# Designing a nanobody against a Fructilactobacillus DsbA family protein

The target, a DsbA family protein from Fructilactobacillus: MFEVYLFVNPACLKCLNSEREVTKVTEKLNCKVCLRFIPFISLGSINEANLLHIDSYQMTIDYKAALYQGGKKGRQFLQLIQELTLVKKRNYNDELAYHAALAVNLDLDMFKEDRLSSMVKENVSSDQKLVQEMGITNHDSLVMFDCNSSEHGVLVEKINNSQLKELFSDVINRNSFYNLKKLPNLRVL

The starting nanobody, numbered sequentially along its chain: QVQLVETGGGLVQAGGSLRLSCAASGRYFSRNNIAWFRQAPGTEREFVALITYRGITEYADSVKGRFVISRDNDKNMAYLQMNSLKSEDTAIYYCGASFTDFFFGLSKEERYDYWGQGTQVTVSS

Predicted starting complex, target first:
């Protein structure tokens, strides 16, 4: 079994495309994969969102709140609010958040409570501390772990669709990280 | 804020069993990750077991197959069932809580921001 973490900026259209491709590829795998999207918050990611007039911090908070109702529902919520704001060009506000929550079948009262809680803010902060400690410096980065090996992770920075397909194909066919070490943008964690 | 209280410690003979409980106060227990750590005199806290808020479990190699972690979100409780106890299991056992969605490295003490006061487990030969 593998754990896959994709580090994303909610205000980034490229990240939305990567989220969709990773979801599609991992659903086709014959082995069990646990997929998680982790918001990446940096001065650069905040500046990028500000240039687009997108409240990426509130989108992050709301995504984390949605995750408490299920990993799949949370990821669907994130992708829906990204579609509405990045593609449909709608302003992110409470009304749009509640619409998205209902559309992915969240309990709205629970979502409203969680998105206001200090607990969600603490969750976001704890994740960012771990992102920094692991040396993740760019959004659209992917980390993969074998669940039986806490010492062996593989980081691929600025991943693209061809690298995604190669990465997951090699993992399935070889059940090993050895061939992954040859990719130029890969390092062992 | 989360407050944690451990109970169920005590004196037990080698080969015996104990069940530790971690009672959490606060509204958001179902949203945190829970771990048990232990500390013997003159040592650092060592990881024993964890359960994420999604129910994923991990165990230290020294306790695999003997200890079982579980949680009951309706009661705001986490449990550590300890079977086939050894003298090496003698320690103060601490319950810790964390809110991160990044589950890699949850066996590390510094991932946990909230701790109980601990409960003593003593295994006599």

All structures here are computed, so every effect on binding is a prediction rather than a measurement.

## Step 1

What does F99V, in the nanobody's CDR3, do to the starting design? It comes out ahead in the prediction and becomes the current lead. Phe99 lies against target Met119 and makes a backbone hydrogen bond to target Asn123. Val99 instead rests on Glu122 and Asn123 of that helix, while the binder's Val2 reaches Met119 and its Arg31 meets target Leu67. A compact, branched side chain may let the surfaces settle together better.

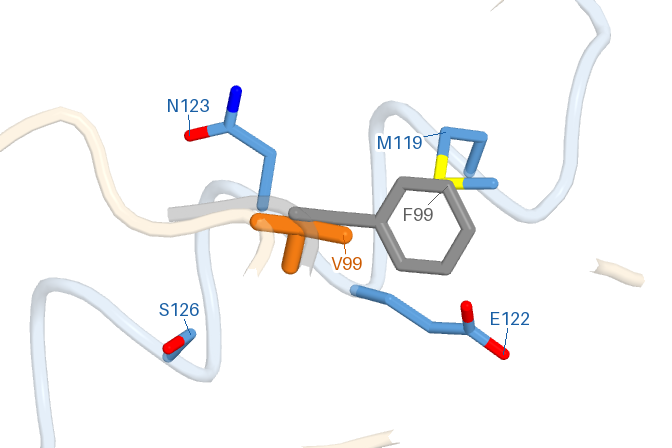
F99V beside target Met119, Glu122 and Asn123, with the old side chain gray, the new one orange and target residues blue. Here and below, any dashes link polar atoms that lie close in one sampled model; the text follows the consensus of the predictions, so the two can differ.

## Step 2

How do R31Q in CDR1 and D101E in CDR3 fare together? The pair comes out behind in the prediction. Gln31 keeps arginine's contact with target Tyr68 but loses target Leu67. Glu101 retains the salt bridge to target Lys64 and touches target Ile38, yet drops aspartate's hydrogen bond to target Asn123. Either loss could be responsible.

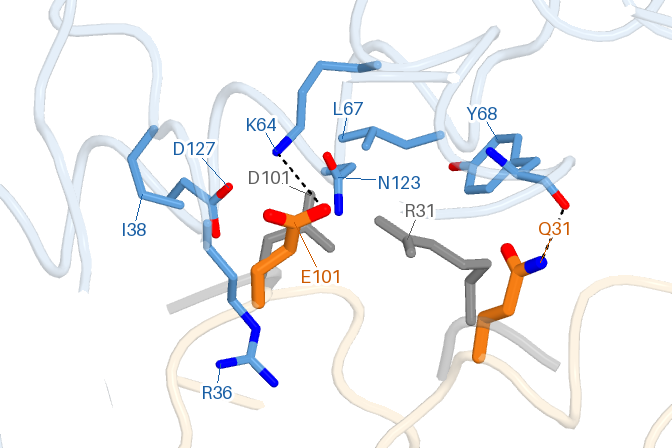
D101E and R31Q with target Lys64, Leu67, Tyr68 and Asn123.

## Step 3

What follows from F103I and D113R, both in CDR3? The prediction is about level, so the current lead stays. Ile103 preserves phenylalanine's backbone hydrogen bond to target Tyr5 and its contact with Arg36, adding Glu3 on the same sheet. Asp113 only grazes target Ser126, whereas Arg113 forms a salt bridge with target Glu122. That extra charge pair brings no net gain in this combination.

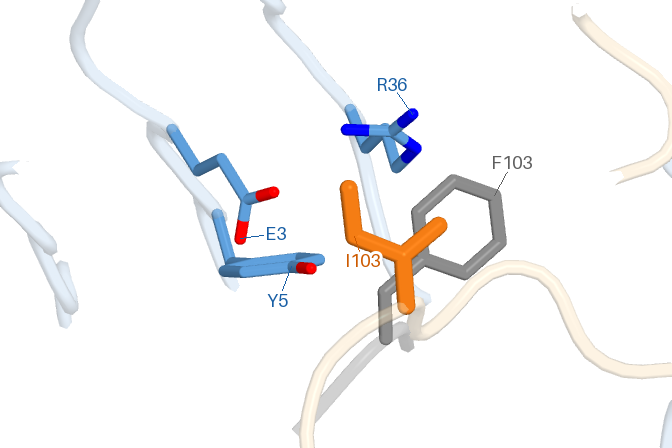
F103I against target Glu3, Tyr5 and Arg36.

## Step 4

What happens with D101N alone? It comes out far behind in the prediction. Binder Asp101 pairs with target Lys64 and hydrogen-bonds to target Asn123 and, through the backbone, Asp127. Asn101 merely leans on target Arg36, and the contacts gained by binder Val2 and Arg31 disappear. Since the two side chains are similar in size, the negative charge seems valuable despite the like-charged Asp127 nearby.

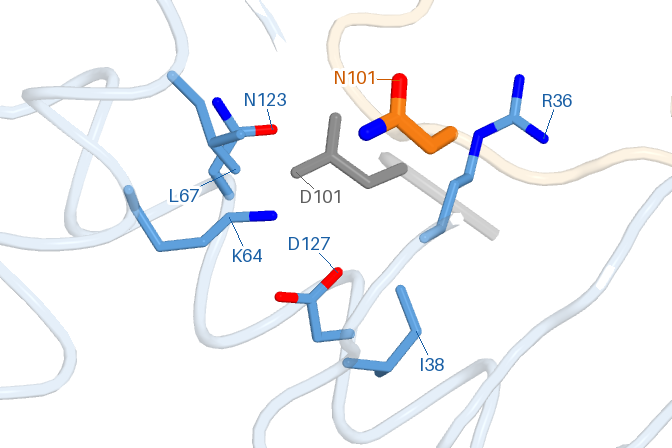
D101N among target Arg36, Lys64, Asn123 and Asp127.

## Step 5

Where does R54Y in CDR2, combined with T100L and Y114H in CDR3, leave the design? It comes out far behind, and the prediction finds no dependable binding arrangement. In the current lead, Arg54 lies on target Cys34 and Arg36, Thr100 hydrogen-bonds to target Asp127 and touches Leu130, and Tyr114 hydrogen-bonds to target Glu122. Leucine cannot replace threonine's hydroxyl, and histidine is shorter than tyrosine, but no single cause can be assigned.

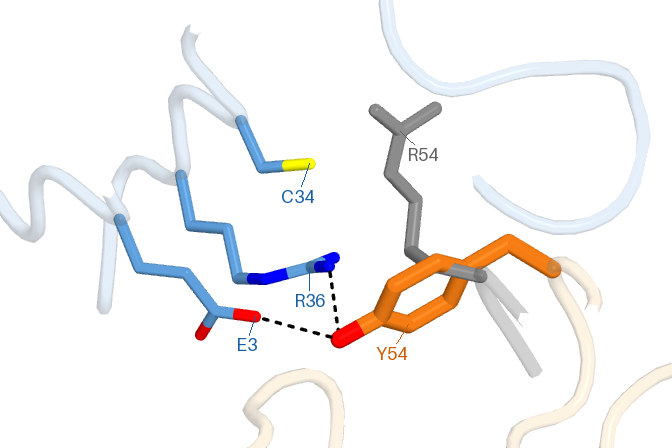
R54Y near target Glu3, Cys34 and Arg36.

## Step 6

What is the effect of R27H in CDR1? The design draws about even in the prediction, and the substitution is not kept. Arg27 forms salt bridges with target Glu113 and Asp114, while His27 makes no lasting contact. Binder Arg31 takes over Asp114, although it leaves target Leu67. This handover may explain why position 27 can spare its charge.

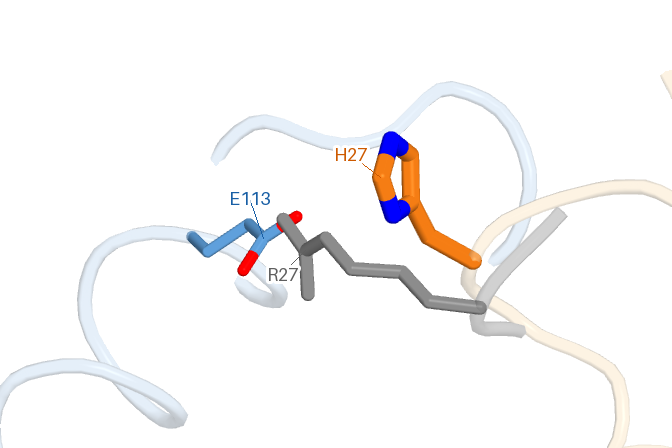
R27H near target Glu113, with the old binder laid onto the new pose.

## Step 7

How does D101N do alongside R111Y, also in CDR3? In the prediction, the pair comes out behind. Asn101 hydrogen-bonds to target Lys64 and, through the backbone, Arg36, but the salt bridge is gone. Arg111 covers target Leu130 and pairs with Glu133; Tyr111 instead lies on Lys129 and bonds to the Leu130 backbone. The setback is smaller than with D101N alone, so the tyrosine may partly compensate.

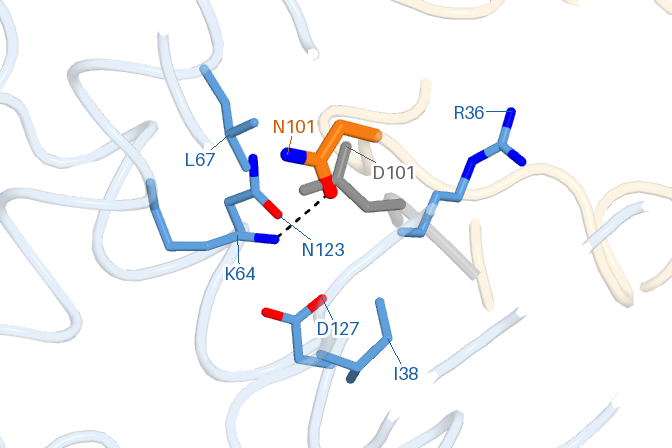
D101N with target Arg36, Lys64, Asn123 and Asp127.

## Step 8

What do V99W and D113Y do to the current lead? They put it far behind in the prediction, with no reliable placement on the target. Val99 sits against target Glu122 and Asn123, and Asp113 only brushes Ser126 on that helix. Tryptophan may be too bulky at 99, which would agree with valine's advantage over phenylalanine, though Tyr113 could also contribute.

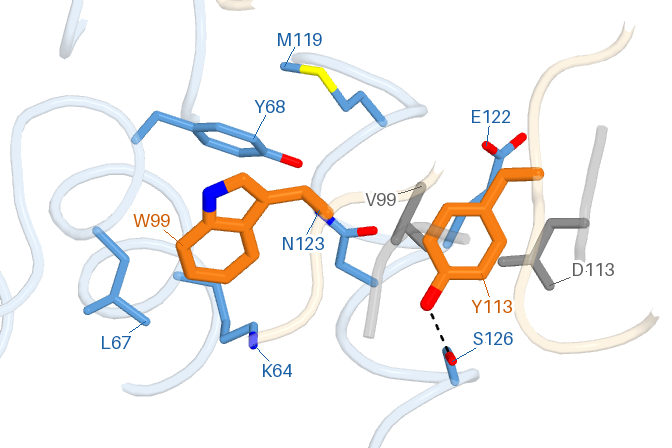
V99W and D113Y by target Met119, Glu122, Asn123 and Ser126.

## Step 9

How does the trio R54D, V99S and D101W compare? It comes out behind in the prediction, and the binder shifts position. Asp54 turns a like-charge encounter with target Arg36 into a salt bridge. Ser99 makes a backbone hydrogen bond to target Asn123 but lacks valine's packing. Trp101 lies on target Arg36, Leu67 and Gly71, giving up the Lys64 pairing. The CDR3 losses plausibly outweigh the better charge match in CDR2.

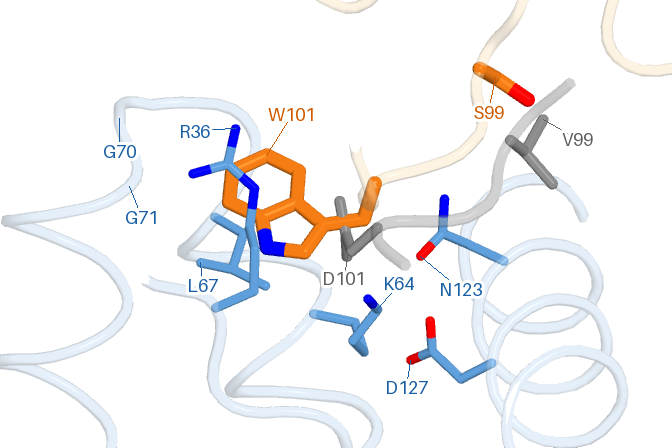
D101W and V99S with target Arg36, Lys64, Leu67, Gly71 and Asn123.

## Step 10

What does R111A do by itself? The design comes out far behind in the prediction, and its position on the target becomes uncertain. Binder Arg111 lays its long chain over target Leu130 and ends in a salt bridge with target Glu133. Alanine is too short for either role, suggesting that this position needs a side chain large enough to reach the helix.

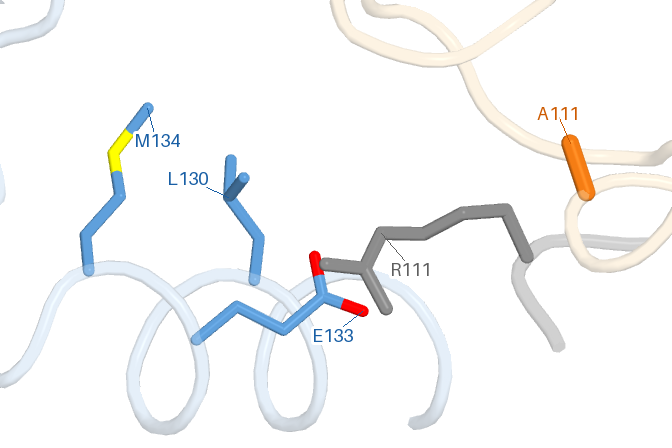
R111A opposite target Leu130, Glu133 and Met134.

## Step 11

What comes of I56E in CDR2 with K108R in CDR3? This pair comes out ahead in the prediction and becomes the current lead. Ile56 touches target Glu3, whereas Glu56 forms a salt bridge with target Arg36. Neither lysine nor arginine at 108 holds a steady contact. Meanwhile, binder Arg31 replaces Arg27 as the partner of target Asp114, and binder Tyr53 replaces Tyr28 on target Tyr68. The charge pair at 56 is the likelier cause, though it is not tested alone.

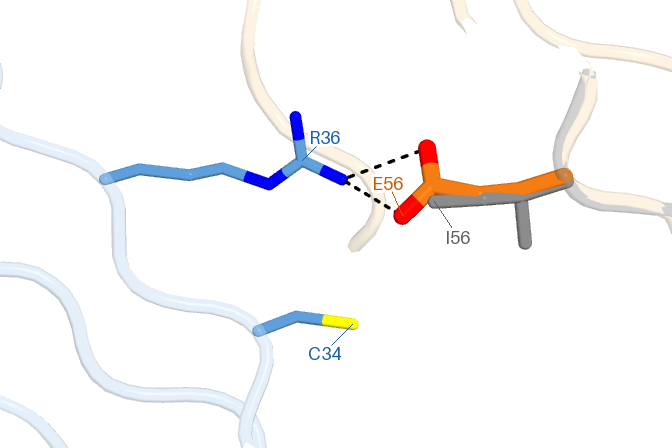
I56E beside target Cys34 and Arg36, with the old binder laid onto the new pose.

## Step 12

How do R27K and N32Y, both in CDR1, affect the design? They leave the prediction essentially unchanged and are not carried forward. Lys27 preserves arginine's salt bridge with target Glu113. Tyr32 rests on target Met119, which Asn32 scarcely reaches. The contacts do not explain why this added packing brings no benefit.

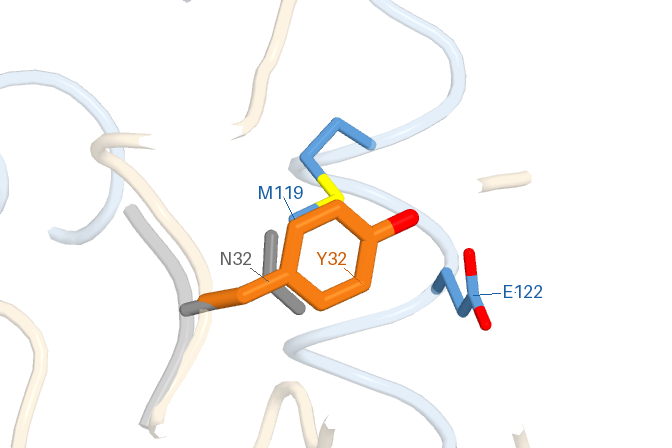
N32Y next to target Met119 and Glu122.

## Step 13

What if CDR3 takes D101G, F102S and F103Y at once? The result comes out far behind in the prediction. Phe102 nestles between the target's sheet (Tyr5, Phe7, Ile38) and helix (Asp127, Leu130, Met134), a largely hydrophobic site that Ser102 hardly fills. Gly101 loses the salt bridge to target Lys64. Tyr103 moves from target Glu3 to Arg36 and loses the backbone bond to Tyr5. Removing the ring at 102 is probably costly, but the effects cannot be separated.

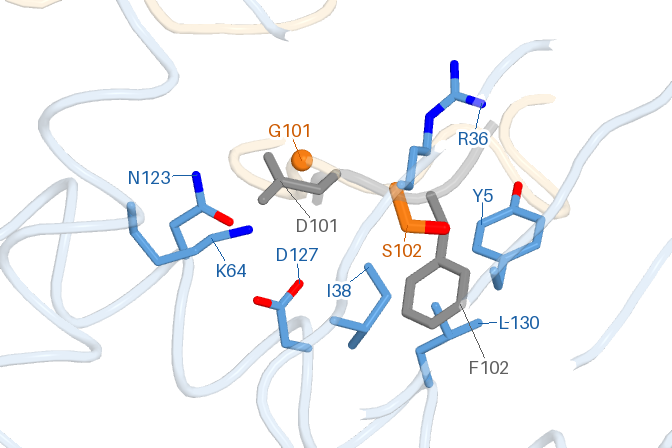
F102S and D101G with target Tyr5, Ile38, Lys64, Asp127 and Leu130.

## Step 14

How does R31S fare alone? Far behind is where it comes out, with no trustworthy predicted complex. In the current lead, Arg31 stretches across target Tyr68, Met110 and Met119 and forms a salt bridge with target Asp114. Serine has neither the length nor the charge, so arginine appears to anchor CDR1 through some combination of the two.

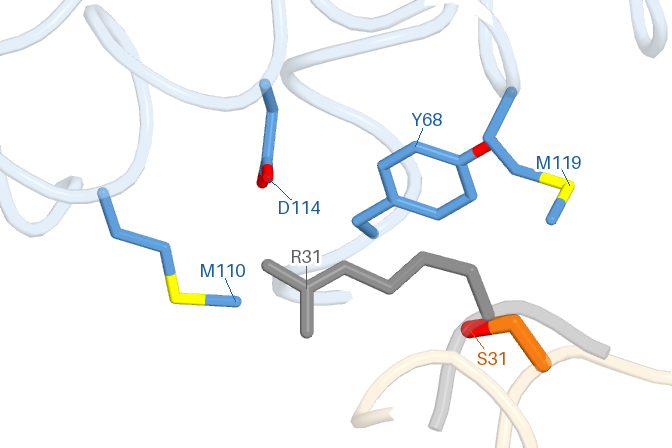
R31S facing target Tyr68, Met110, Asp114 and Met119.

## Step 15

What about R31T together with F103Q? These substitutions come out far behind in the prediction, and the binder is displaced. Thr31 leaves arginine's site around target Asp114, touching target Leu130 and making a backbone hydrogen bond to Arg36. Gln103 holds neither of phenylalanine's partners, target Glu3 and Tyr5, and binder Tyr53 leaves target Tyr68. Given step 14, losing Arg31 may be explanation enough.

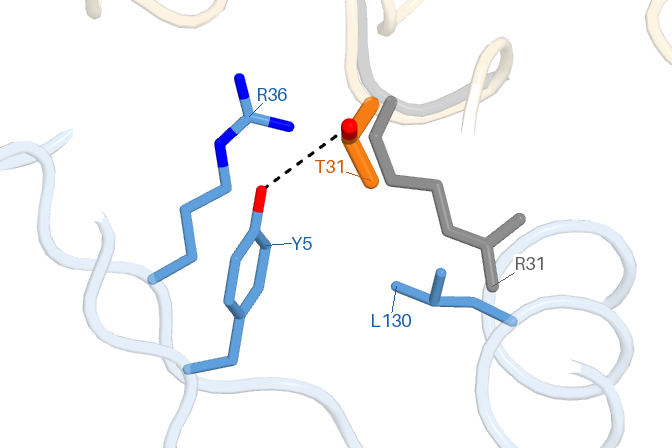
R31T with target Tyr5, Arg36 and Leu130, with the old binder laid onto the new pose.

## Step 16

What do N32L in CDR1 and G105V in CDR3 yield? The design comes out ahead in the prediction and becomes the current lead. Leu32 settles against target Met119, which asparagine only skims. Val105 meets target Leu130, where glycine has no stable contact. Both add hydrophobic packing, which seems to outweigh binder Phe104's lost backbone bond to target Tyr5. Neither earns sole credit, especially as Tyr32 also reaches Met119 in step 12 without a net gain.

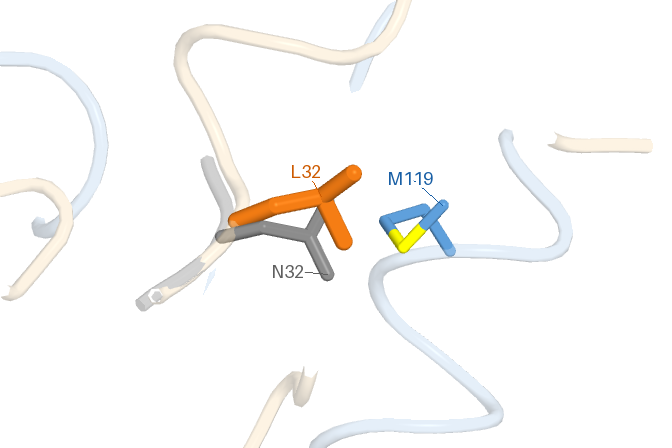
N32L against target Met119.

## Step 17

How do R54G and E58K in CDR2 combine with R111Y? They come out ahead in the prediction, and all are kept. Gly54 gives up arginine's contact with target Gly71 but removes a positive charge near target Arg36. Position 58 has no persistent contact before or after. Tyr111 still covers target Leu130 and replaces the salt bridge to Glu133 with a hydrogen bond. Relieved repulsion may help, and size seems to matter more than charge at 111, though no substitution is isolated.

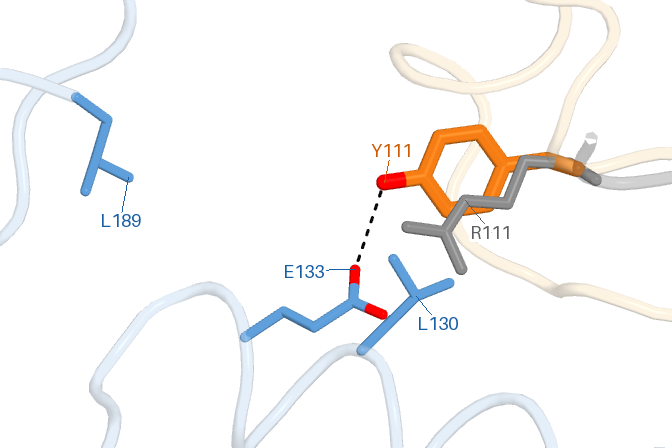
R111Y with target Leu130, Glu133 and Leu189.

## What the predictions favor

The design from step 17 is the best overall, coming out far ahead of the start with a confidently predicted interface. It carries N32L, R54G, I56E, E58K, F99V, G105V, K108R and R111Y.

Its sequence is: QVQLVETGGGLVQAGGSLRLSCAASGRYFSRLNIAWFRQAPGTEREFVALITYGGETKYADSVKGRFVISRDNDKNMAYLQMNSLKSEDTAIYYCGASVTDFFFVLSREEYYDYWGQGTQVTVSS

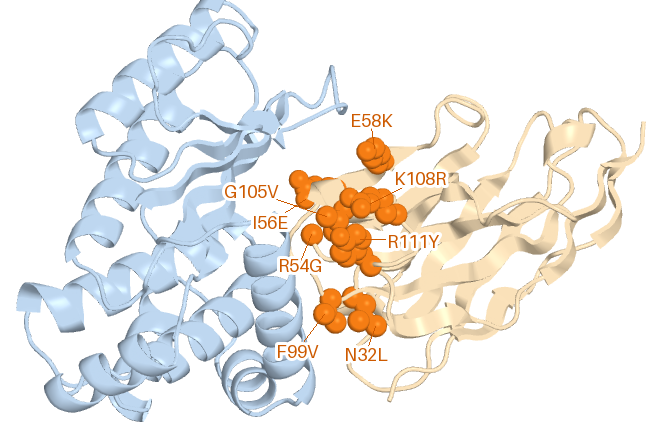
The whole final complex, with the target pale blue, the binder pale orange and side chains that differ from the start as orange spheres.

The predictions favor a hydrophobic CDR3 spanning the target's sheet and neighboring helix. Binder Phe102 fills the site around target Tyr5, Phe7, Ile38, Leu130 and Met134, flanked by binder Phe103, Phe104 and Val105. Position 99 suits a compact valine, and 111 a large side chain with a polar tip that covers target Leu130 and reaches Glu133.

Around this core, they favor binder Asp101 opposite target Lys64 and binder Arg31 opposite target Asp114. Less certainly, they favor leucine at 32 against target Met119, and glutamate at 56 with no positive charge at 54 near target Arg36. Binder Thr100 and Tyr114 keep their hydrogen bonds to target Asp127 and Glu122, while position 27 appears tolerant.

The predictions argue against short side chains at 31 or 111, replacing Asp101, a bulky ring at 99 and, on evidence from combined substitutions, a small polar residue at 102.